# Mutating an antibody Fv against a bacterial ATPase domain protein

The target is a bacterial ATPase/histidine kinase/DNA gyrase B/HSP90 domain protein, or possibly one domain of it.

Target sequence: MEQLGERIGLSRVQLYRKTKTLCGYSPNELLRATRLKRAASLLASTEKTIAEITYEVGFSSPSYFTKCYKEFFGENPANFLKRKNENTGL

Starting Fv, numbered sequentially along each chain: VH: EVQLVQSGAEVKKPGASVKVSCKASGYSFIDSRISWVRQAPGQRLEWMGYIVPIVDYKKYNEKFTGRVTITRDTSASTAYMELSSLRSEDTAVYYCARDGGTVFEPGTNYLAYWGQGTLVTVSS VL: DIQMTQSPSSLSASVGDRVTITCRASQDISDELNWYQQKPGKAPKLLLYYADNLQSGVPSRFSGSGSGTDYTLTISSLQPEDFATYFCQQSYTAAQTFGGGTKVEIK

The two are predicted to dock like this:
Amino acid sequence: MEQLGERIGLSRVQLYRKTKTLCGYSPNELLRATRLKRAASLLASTEKTIAEITYEVGFSSPSYFTKCYKEFFGENPANFLKRKNENTGL
Amino acid sequence: EVQLVQSGAEVKKPGASVKVSCKASGYSFIDSRISWVRQAPGQRLEWMGYIVPIVDYKKYNEKFTGRVTITRDTSASTAYMELSSLRSEDTAVYYCARDGGTVFEPGTNYLAYWGQGTLVTVSS
Amino acid sequence: DIQMTQSPSSLSASVGDRVTITCRASQDISDELNWYQQKPGKAPKLLLYYADNLQSGVPSRFSGSGSGTDYTLTISSLQPEDFATYFCQQSYTAAQTFGGGTKVEIK
């Protein structure tokens, strides 16, 4: 937390803008990107369900996870799994 | 204003490699996907892959498996595409393109901003 | 891969004509279909995204329609600057694919 923000309580919007300006990223965006990258690895390397991966990487619901995944990777996780299963014969 | 400026044209021999740069300006570089798309003479556009710079995540078209490498330098706001083991059929114009928004926004998965293109000629 | 089939591959038209270009996907792509214009020696330019949304700065004579597997680009009154090649593109999967293009030529 920034010196004044800790003592006064900056709004989430003010903290977001300040972090983005100084570091080139927001803390919430970096965390979500890290979780999604881990989720993609789990989808590729394990047999876990979308629901299992959702909670394992720290998302609160599979529908929210699927939305964020599609925004980030450009496709639904289900589309990835369909292609993975076709390639491996599963 | 969003701009993507690519490196200049290149002439290569078969078996060589080429690395094309794409310097971005006018937006926060780390938040948006940058895709690489090529177009051989008279052919359709062909997606090669993308990078998501914030976490250095890459996805490639399986057609190019083992030959394409996409990287970035966040301090220079620049993405790179390297294609190795060049063949005559790799002669094409190579484009970088950015999505309509960030990877944290819905409804931005389309190629809104394009670099000027880089002609790579592979000749024996 | 989702295959994208455009028709016609080329057409000849006059200034003022109504031009219609179609694009068919090999499966339902849920309106995740984008349209691009490309002039010789130039990069593609986005015209429409998600089937029917007009990109900022694109003239209103361009419009899109369709759903499922069948999509259409319409130019209501062709202008001299509209002679170009037009491509559709699906973005439903991460491995995006493009149509073969439609070259619109002056009659």

All structures and outcomes here are computed, not measured.

## Trial 1: H:Val55→Ile

H:Val55→Ile (H: marks heavy-chain residues, L: light-chain residues, and no prefix the target) is predicted to weaken binding greatly. The CDR-H2 valine rests against Ala33, Lys37 and Phe72, and its backbone hydrogen-bonds to Lys37. The isoleucine variant cannot be placed reliably, suggesting little room for an extra carbon. The starting design remains the reference, the best so far.

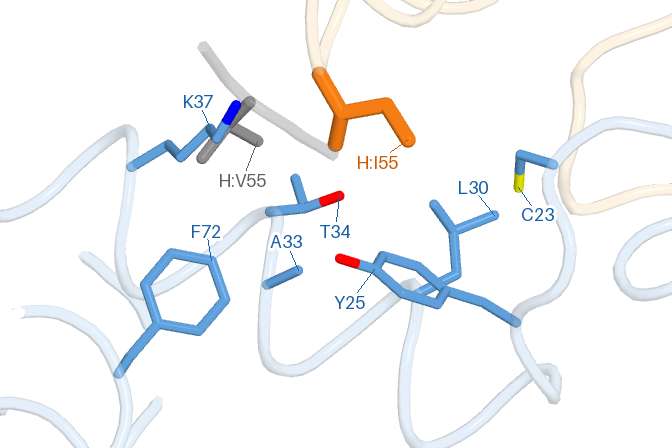
H:Val55→Ile near Ala33, Lys37 and Phe72, with the old side chain gray, the new one orange and target residues blue. These views use one predicted model apiece and draw its polar contacts as dashes; some don't hold up in repeat predictions, and the text doesn't count them.

## Trial 2: H:Arg33→His and H:Val52→Pro

With H:Arg33→His and H:Val52→Pro, the modelled interaction gets much weaker. In the reference, the CDR-H1 arginine hydrogen-bonds to the backbone of Glu71 and Phe72, and the CDR-H2 valine touches Phe72. No dependable pose emerges for the variant. Histidine may be too short, or proline may distort its loop.

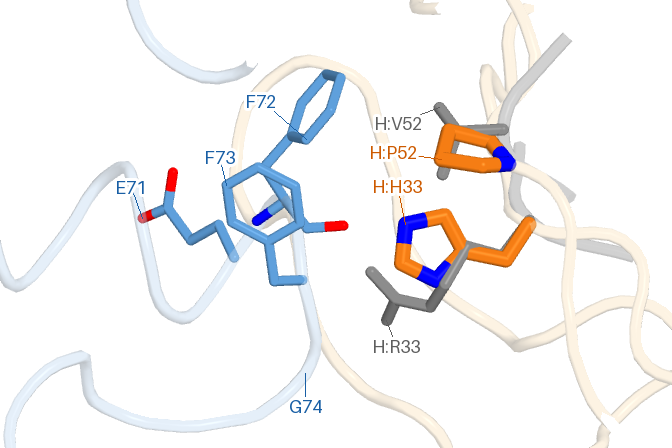
H:Arg33→His and H:Val52→Pro overlaid on the reference pose, beside Glu71 and Phe72.

## Trial 3: H:Ser28→Arg

H:Ser28→Arg leaves predicted binding about the same. This CDR-H1 serine only grazes Gly24, whereas arginine hydrogen-bonds to that loop residue's backbone. Meanwhile H:Ile54 loses contact with Leu30, perhaps offsetting the gain. Serine stays.

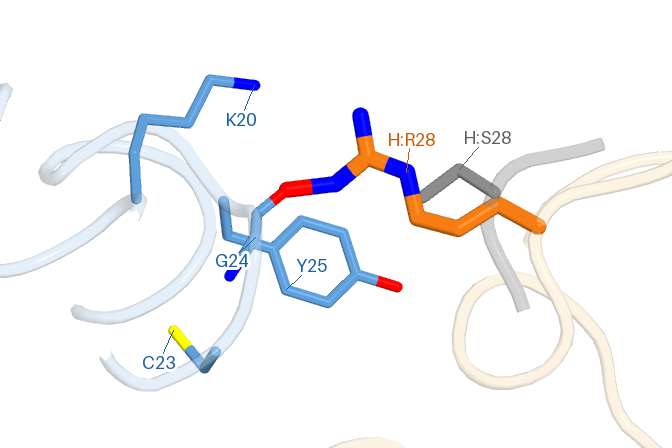
H:Ser28→Arg beside Gly24 and Tyr25.

## Trial 4: H:Arg33→Lys

H:Arg33→Lys makes the Fv far less likely to bind, by the model, and leaves its placement uncertain. Lysine keeps the positive charge, so charge alone appears insufficient. The bonds to the Glu71 and Phe72 backbone probably need arginine's longer reach and broad, hydrogen-donating guanidinium group.

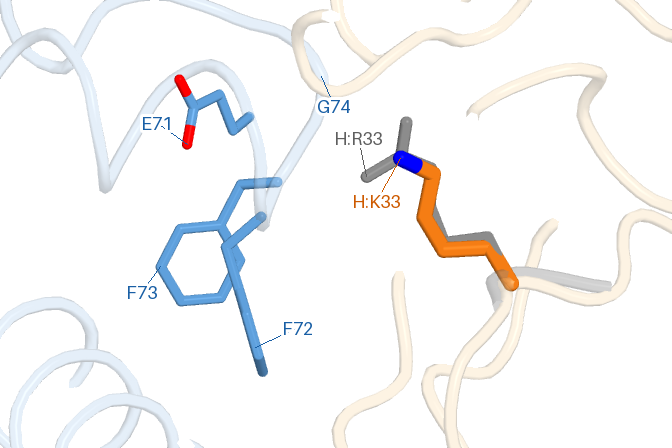
H:Arg33→Lys overlaid on the reference pose, near Glu71 and Phe72.

## Trial 5: H:Asp31→Leu

H:Asp31→Leu is predicted to strengthen binding. The CDR-H1 aspartate holds a negative charge close to the negative Glu29, while leucine lies against both Tyr25 and Glu29. The likely benefit is the exchange of repulsion for nonpolar contact. This variant becomes the reference.

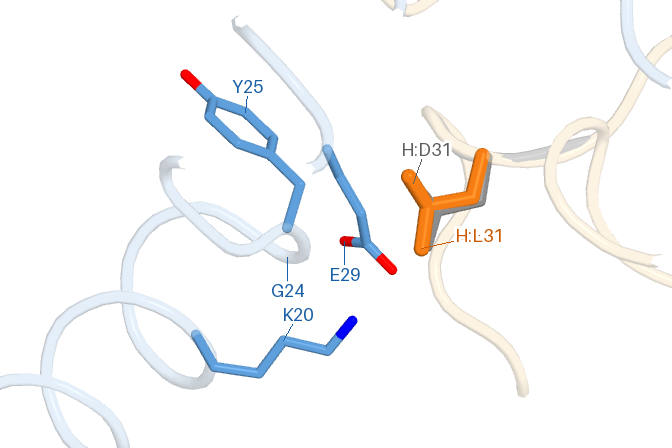
H:Asp31→Leu beside Tyr25 and Glu29.

## Trial 6: H:Leu31→Phe and H:Asp56→Ser

Together, H:Leu31→Phe and H:Asp56→Ser are predicted to destabilize the complex severely. The variant has no trustworthy pose to inspect. Phenylalanine may be too bulky for leucine's place by Tyr25 and Glu29. Alternatively, the CDR-H2 aspartate, though only brushing Lys37, may supply useful charge attraction. Neither mutation is kept.

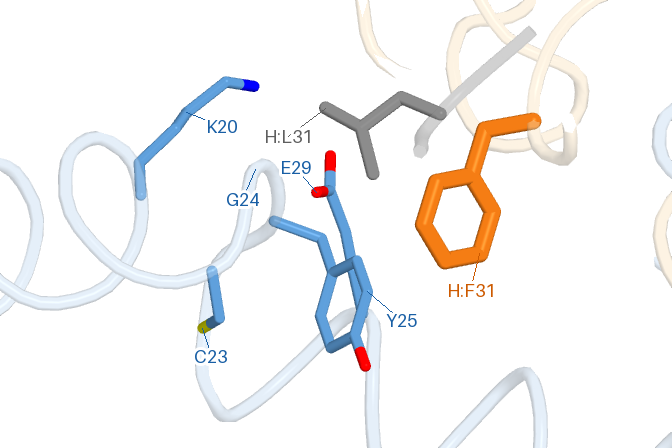
H:Leu31→Phe near Gly24, Tyr25 and Glu29.

## Trial 7: L:Gln55→Glu and L:Thr93→Ile

The modelled interaction gets stronger with L:Gln55→Glu and L:Thr93→Ile. In CDR-L3, threonine hardly meets Gly74 and Glu75, whereas the larger, nonpolar isoleucine settles against Asn79. The CDR-L2 position makes no consistent target contact as glutamine or glutamate. The new packing is a plausible cause, but a longer-range charge effect cannot be separated from it. Both mutations enter the reference.

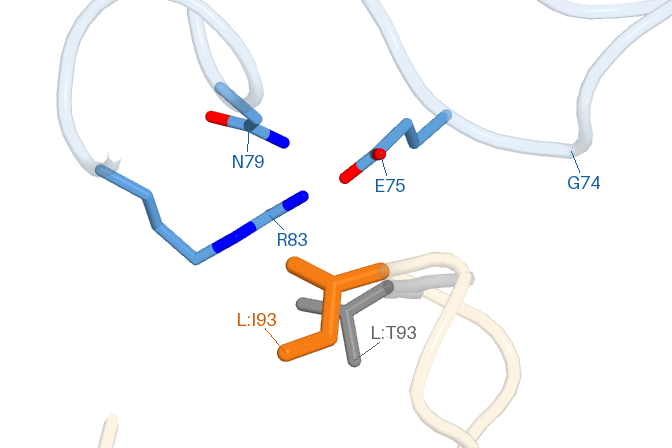
L:Thr93→Ile among Gly74, Glu75, Asn79 and Arg83.

## Trial 8: H:Arg33→Tyr and H:Asp56→Gln

Combining H:Arg33→Tyr with H:Asp56→Gln is predicted to weaken binding sharply, and no convincing bound arrangement results. A rigid tyrosine probably cannot reproduce arginine's bonds to the Glu71 and Phe72 backbone. Removing the negative charge near Lys37 may also contribute. The reference stands.

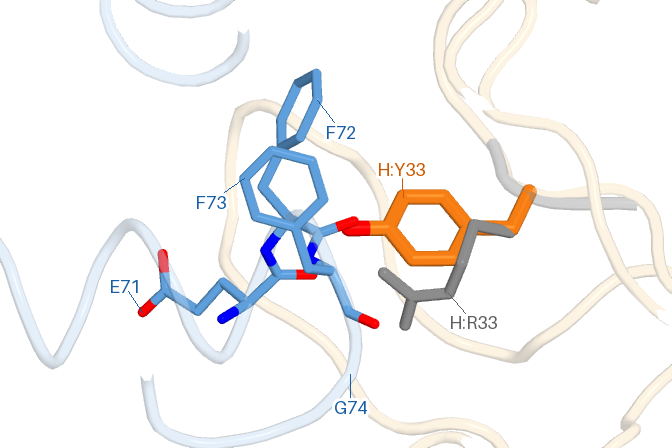
H:Arg33→Tyr superimposed on the reference pose, next to Glu71 and Phe72.

## Trial 9: H:Glu105→Ile

By the model, H:Glu105→Ile makes the Fv less likely to bind. Either side chain at this CDR-H3 position has only marginal contact with Glu71, so the contacts do not explain the loss. Glutamate is retained.

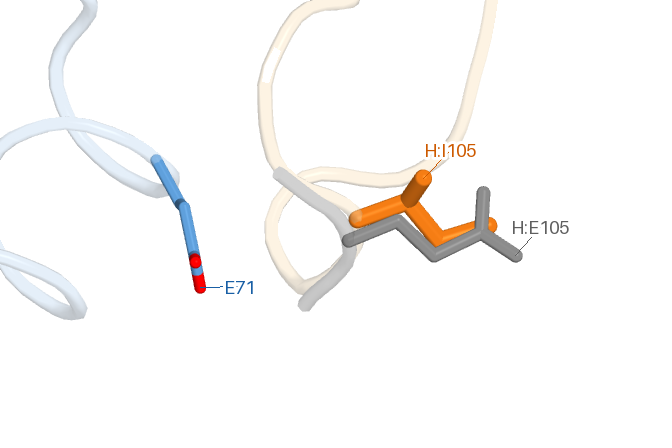
H:Glu105→Ile beside Glu71.

## Trial 10: H:Val52→Ile and H:Pro106→Glu

H:Val52→Ile and H:Pro106→Glu are jointly predicted to stabilize the complex. Isoleucine keeps valine's contact with Phe72 and extends to Phe73. In CDR-H3, glutamate leans on Glu71 as proline does, although it brings like charges together. Elsewhere, the L:Ala94 backbone gains a hydrogen bond to Arg83. Fuller coverage of the aromatic rings and the new bond may outweigh the repulsion, but neither mutation is tested alone. Both are carried forward.

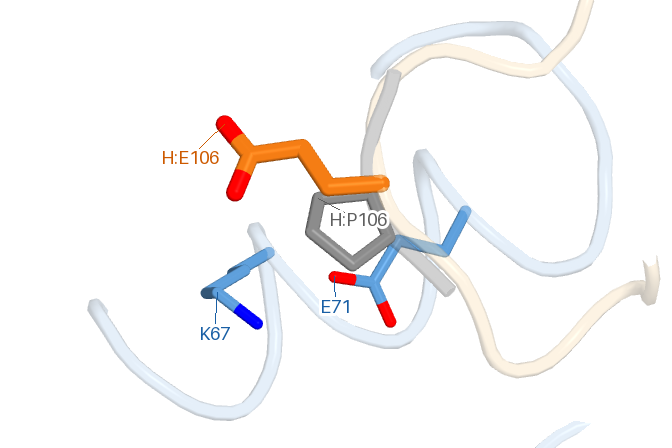
H:Pro106→Glu near Lys67 and Glu71.

## Trial 11: H:Ile52→Phe

After H:Ile52→Phe, the modelled interaction gets far weaker. Isoleucine fits against Phe72 and Phe73, while the phenylalanine variant finds no reliable position on the target. The site seems able to hold a little more than valine, but not a whole ring. Isoleucine stays.

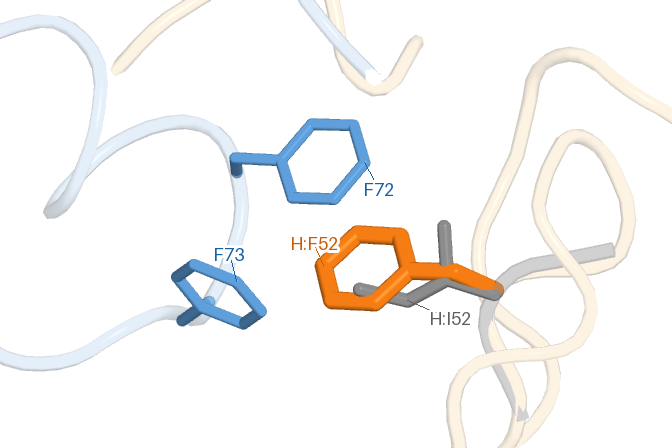
H:Ile52→Phe overlaid on the reference pose, beside Phe72 and Phe73.

## Trial 12: H:Arg33→Lys and H:Val103→Ile

An Fv carrying H:Arg33→Lys and H:Val103→Ile is much less likely to bind, by the model. The CDR-H3 valine sits against Phe72 and shares a backbone-to-backbone hydrogen bond with it; the variant's contacts are too uncertain to read. Given trial 4, losing arginine could account for the result, leaving isoleucine's effect unknown. Both are dropped.

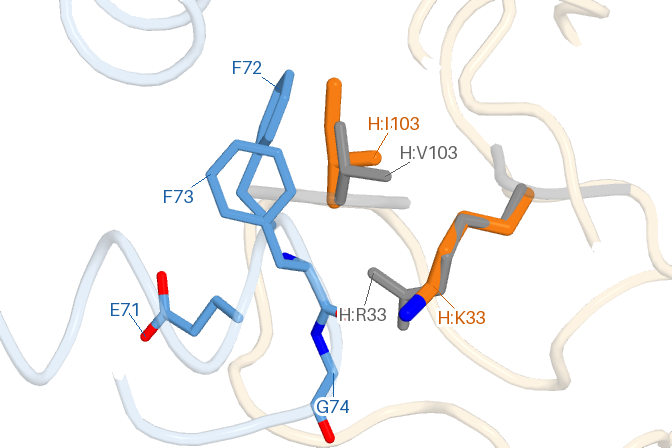
H:Arg33→Lys and H:Val103→Ile superimposed on the reference pose, near Glu71 and Phe72.

## Trial 13: H:Leu31→Ile and H:Tyr57→Phe

Predicted binding is essentially unchanged by H:Leu31→Ile and H:Tyr57→Phe. Isoleucine meets Tyr25 as leucine does in the current reference, and the CDR-H2 ring stays on Phe73 without its hydroxyl. Nonpolar contact appears to be what matters at both sites. The reference is kept.

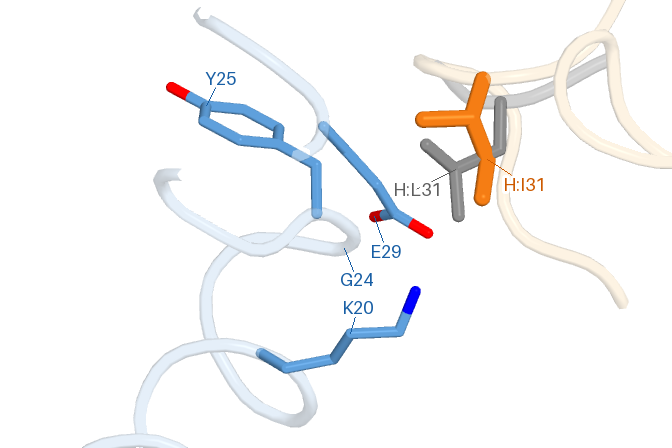
H:Leu31→Ile beside Tyr25 and Glu29.

## Trial 14: H:Phe104→Leu and L:Tyr92→Ala

H:Phe104→Leu with L:Tyr92→Ala is predicted to destabilize the complex. The CDR-H3 phenylalanine spans Glu29, Arg32, Ala33 and Phe72. Leucine misses Ala33, and H:Ile54 also loses Phe72. In CDR-L3, tyrosine only skims Lys70, Gly74, Glu75 and Asn79, while alanine's backbone hydrogen-bonds to Lys70.

H:Tyr50 gains packing against Phe73, and H:Glu106 gains contact and a salt bridge with Lys67. These additions apparently fail to repay the thinner hydrophobic packing, though either mutation could be responsible. Neither is adopted.

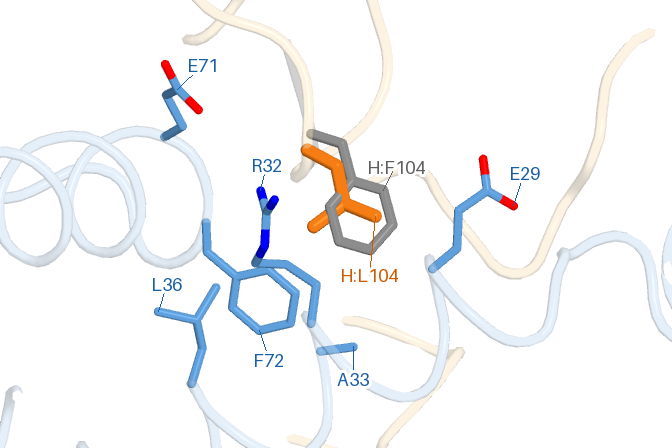
H:Phe104→Leu among Glu29, Arg32, Ala33 and Phe72.

## Trial 15: H:Ile30→Ser and H:Ile52→Leu

The modelled interaction gets weaker with H:Ile30→Ser and H:Ile52→Leu. In CDR-H1, isoleucine covers Gly24 and Tyr25, but the small, polar serine reaches only Tyr25. H:Leu52 preserves the contacts with Phe72 and Phe73, while the bond from L:Ala94 to Arg83 disappears. Reduced coverage, or a shift caused by leucine's different branching, could be the reason. The reference keeps both isoleucines.

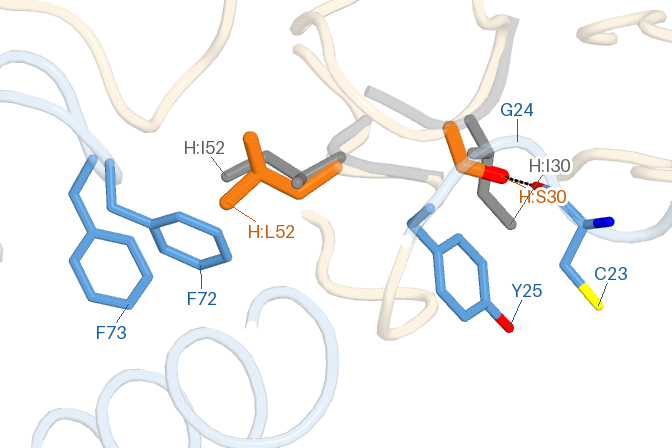
H:Ile30→Ser and H:Ile52→Leu with Gly24, Tyr25, Phe72 and Phe73.

## Trial 16: H:Val55→Asn and H:Glu105→Lys

H:Val55→Asn and H:Glu105→Lys are predicted to weaken binding greatly. Asparagine retains the backbone bond to Lys37 and the contacts with Lys37 and Phe72, but loses Ala33. H:Lys105, like glutamate, scarcely reaches Glu71. L:Ile93 also parts from Asn79, and L:Ala94 loses its bond to Arg83. A polar amide may suit valine's largely nonpolar site poorly, although trial 9 suggests that replacing H:Glu105 has its own cost. The pair is discarded.

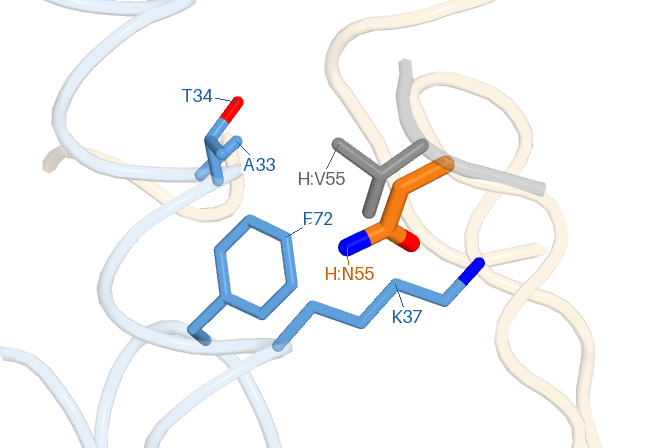
H:Val55→Asn near Ala33, Lys37 and Phe72.

## The resulting design

The best design overall comes from trial 10 and carries H:Asp31→Leu, H:Val52→Ile, H:Pro106→Glu, L:Gln55→Glu and L:Thr93→Ile. Its interface is confidently modelled, and it is predicted to bind far more strongly than the starting Fv.

Final sequence: VH: EVQLVQSGAEVKKPGASVKVSCKASGYSFILSRISWVRQAPGQRLEWMGYIIPIVDYKKYNEKFTGRVTITRDTSASTAYMELSSLRSEDTAVYYCARDGGTVFEEGTNYLAYWGQGTLVTVSS VL: DIQMTQSPSSLSASVGDRVTITCRASQDISDELNWYQQKPGKAPKLLLYYADNLESGVPSRFSGSGSGTDYTLTISSLQPEDFATYFCQQSYIAAQTFGGGTKVEIK

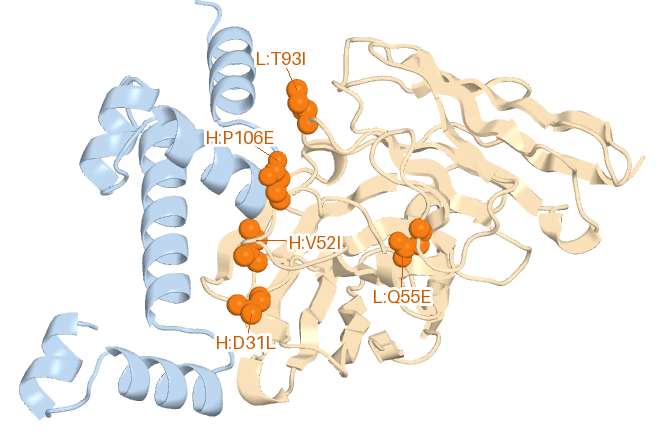
The whole complex, with the target pale blue, the binder pale orange and side chains that differ from the start as orange spheres.

## What this target wants from a binder

The predictions favor closely fitted hydrophobic side chains around Phe72, Phe73 and the helix bearing Ala33. H:Ile52, H:Ile54, H:Val55 and H:Val103 supply branched aliphatic surface, while H:Tyr57 and H:Phe104 add aromatic rings. Beside them, H:Arg33 bonds to the backbone of Glu71 and Phe72, and every variant lacking it fares far worse in the model.

At the edges, the predictions favor aliphatic residues against Tyr25, as with H:Ile30 and H:Leu31. The best design also sets L:Ile93 against Asn79 and Arg83, pairs L:Glu32 with Lys70, and hydrogen-bonds to the target backbone through H:Ser28, H:Tyr50 and H:Asn109.

The model argues against an aromatic ring in place of H:Ile52, enlarging H:Val55, replacing H:Glu105, or restoring H:Asp31 beside Glu29. Nearby like charges are not always prohibitive, as H:Glu106 shows, and an added hydrogen bond or salt bridge does not guarantee stronger predicted binding.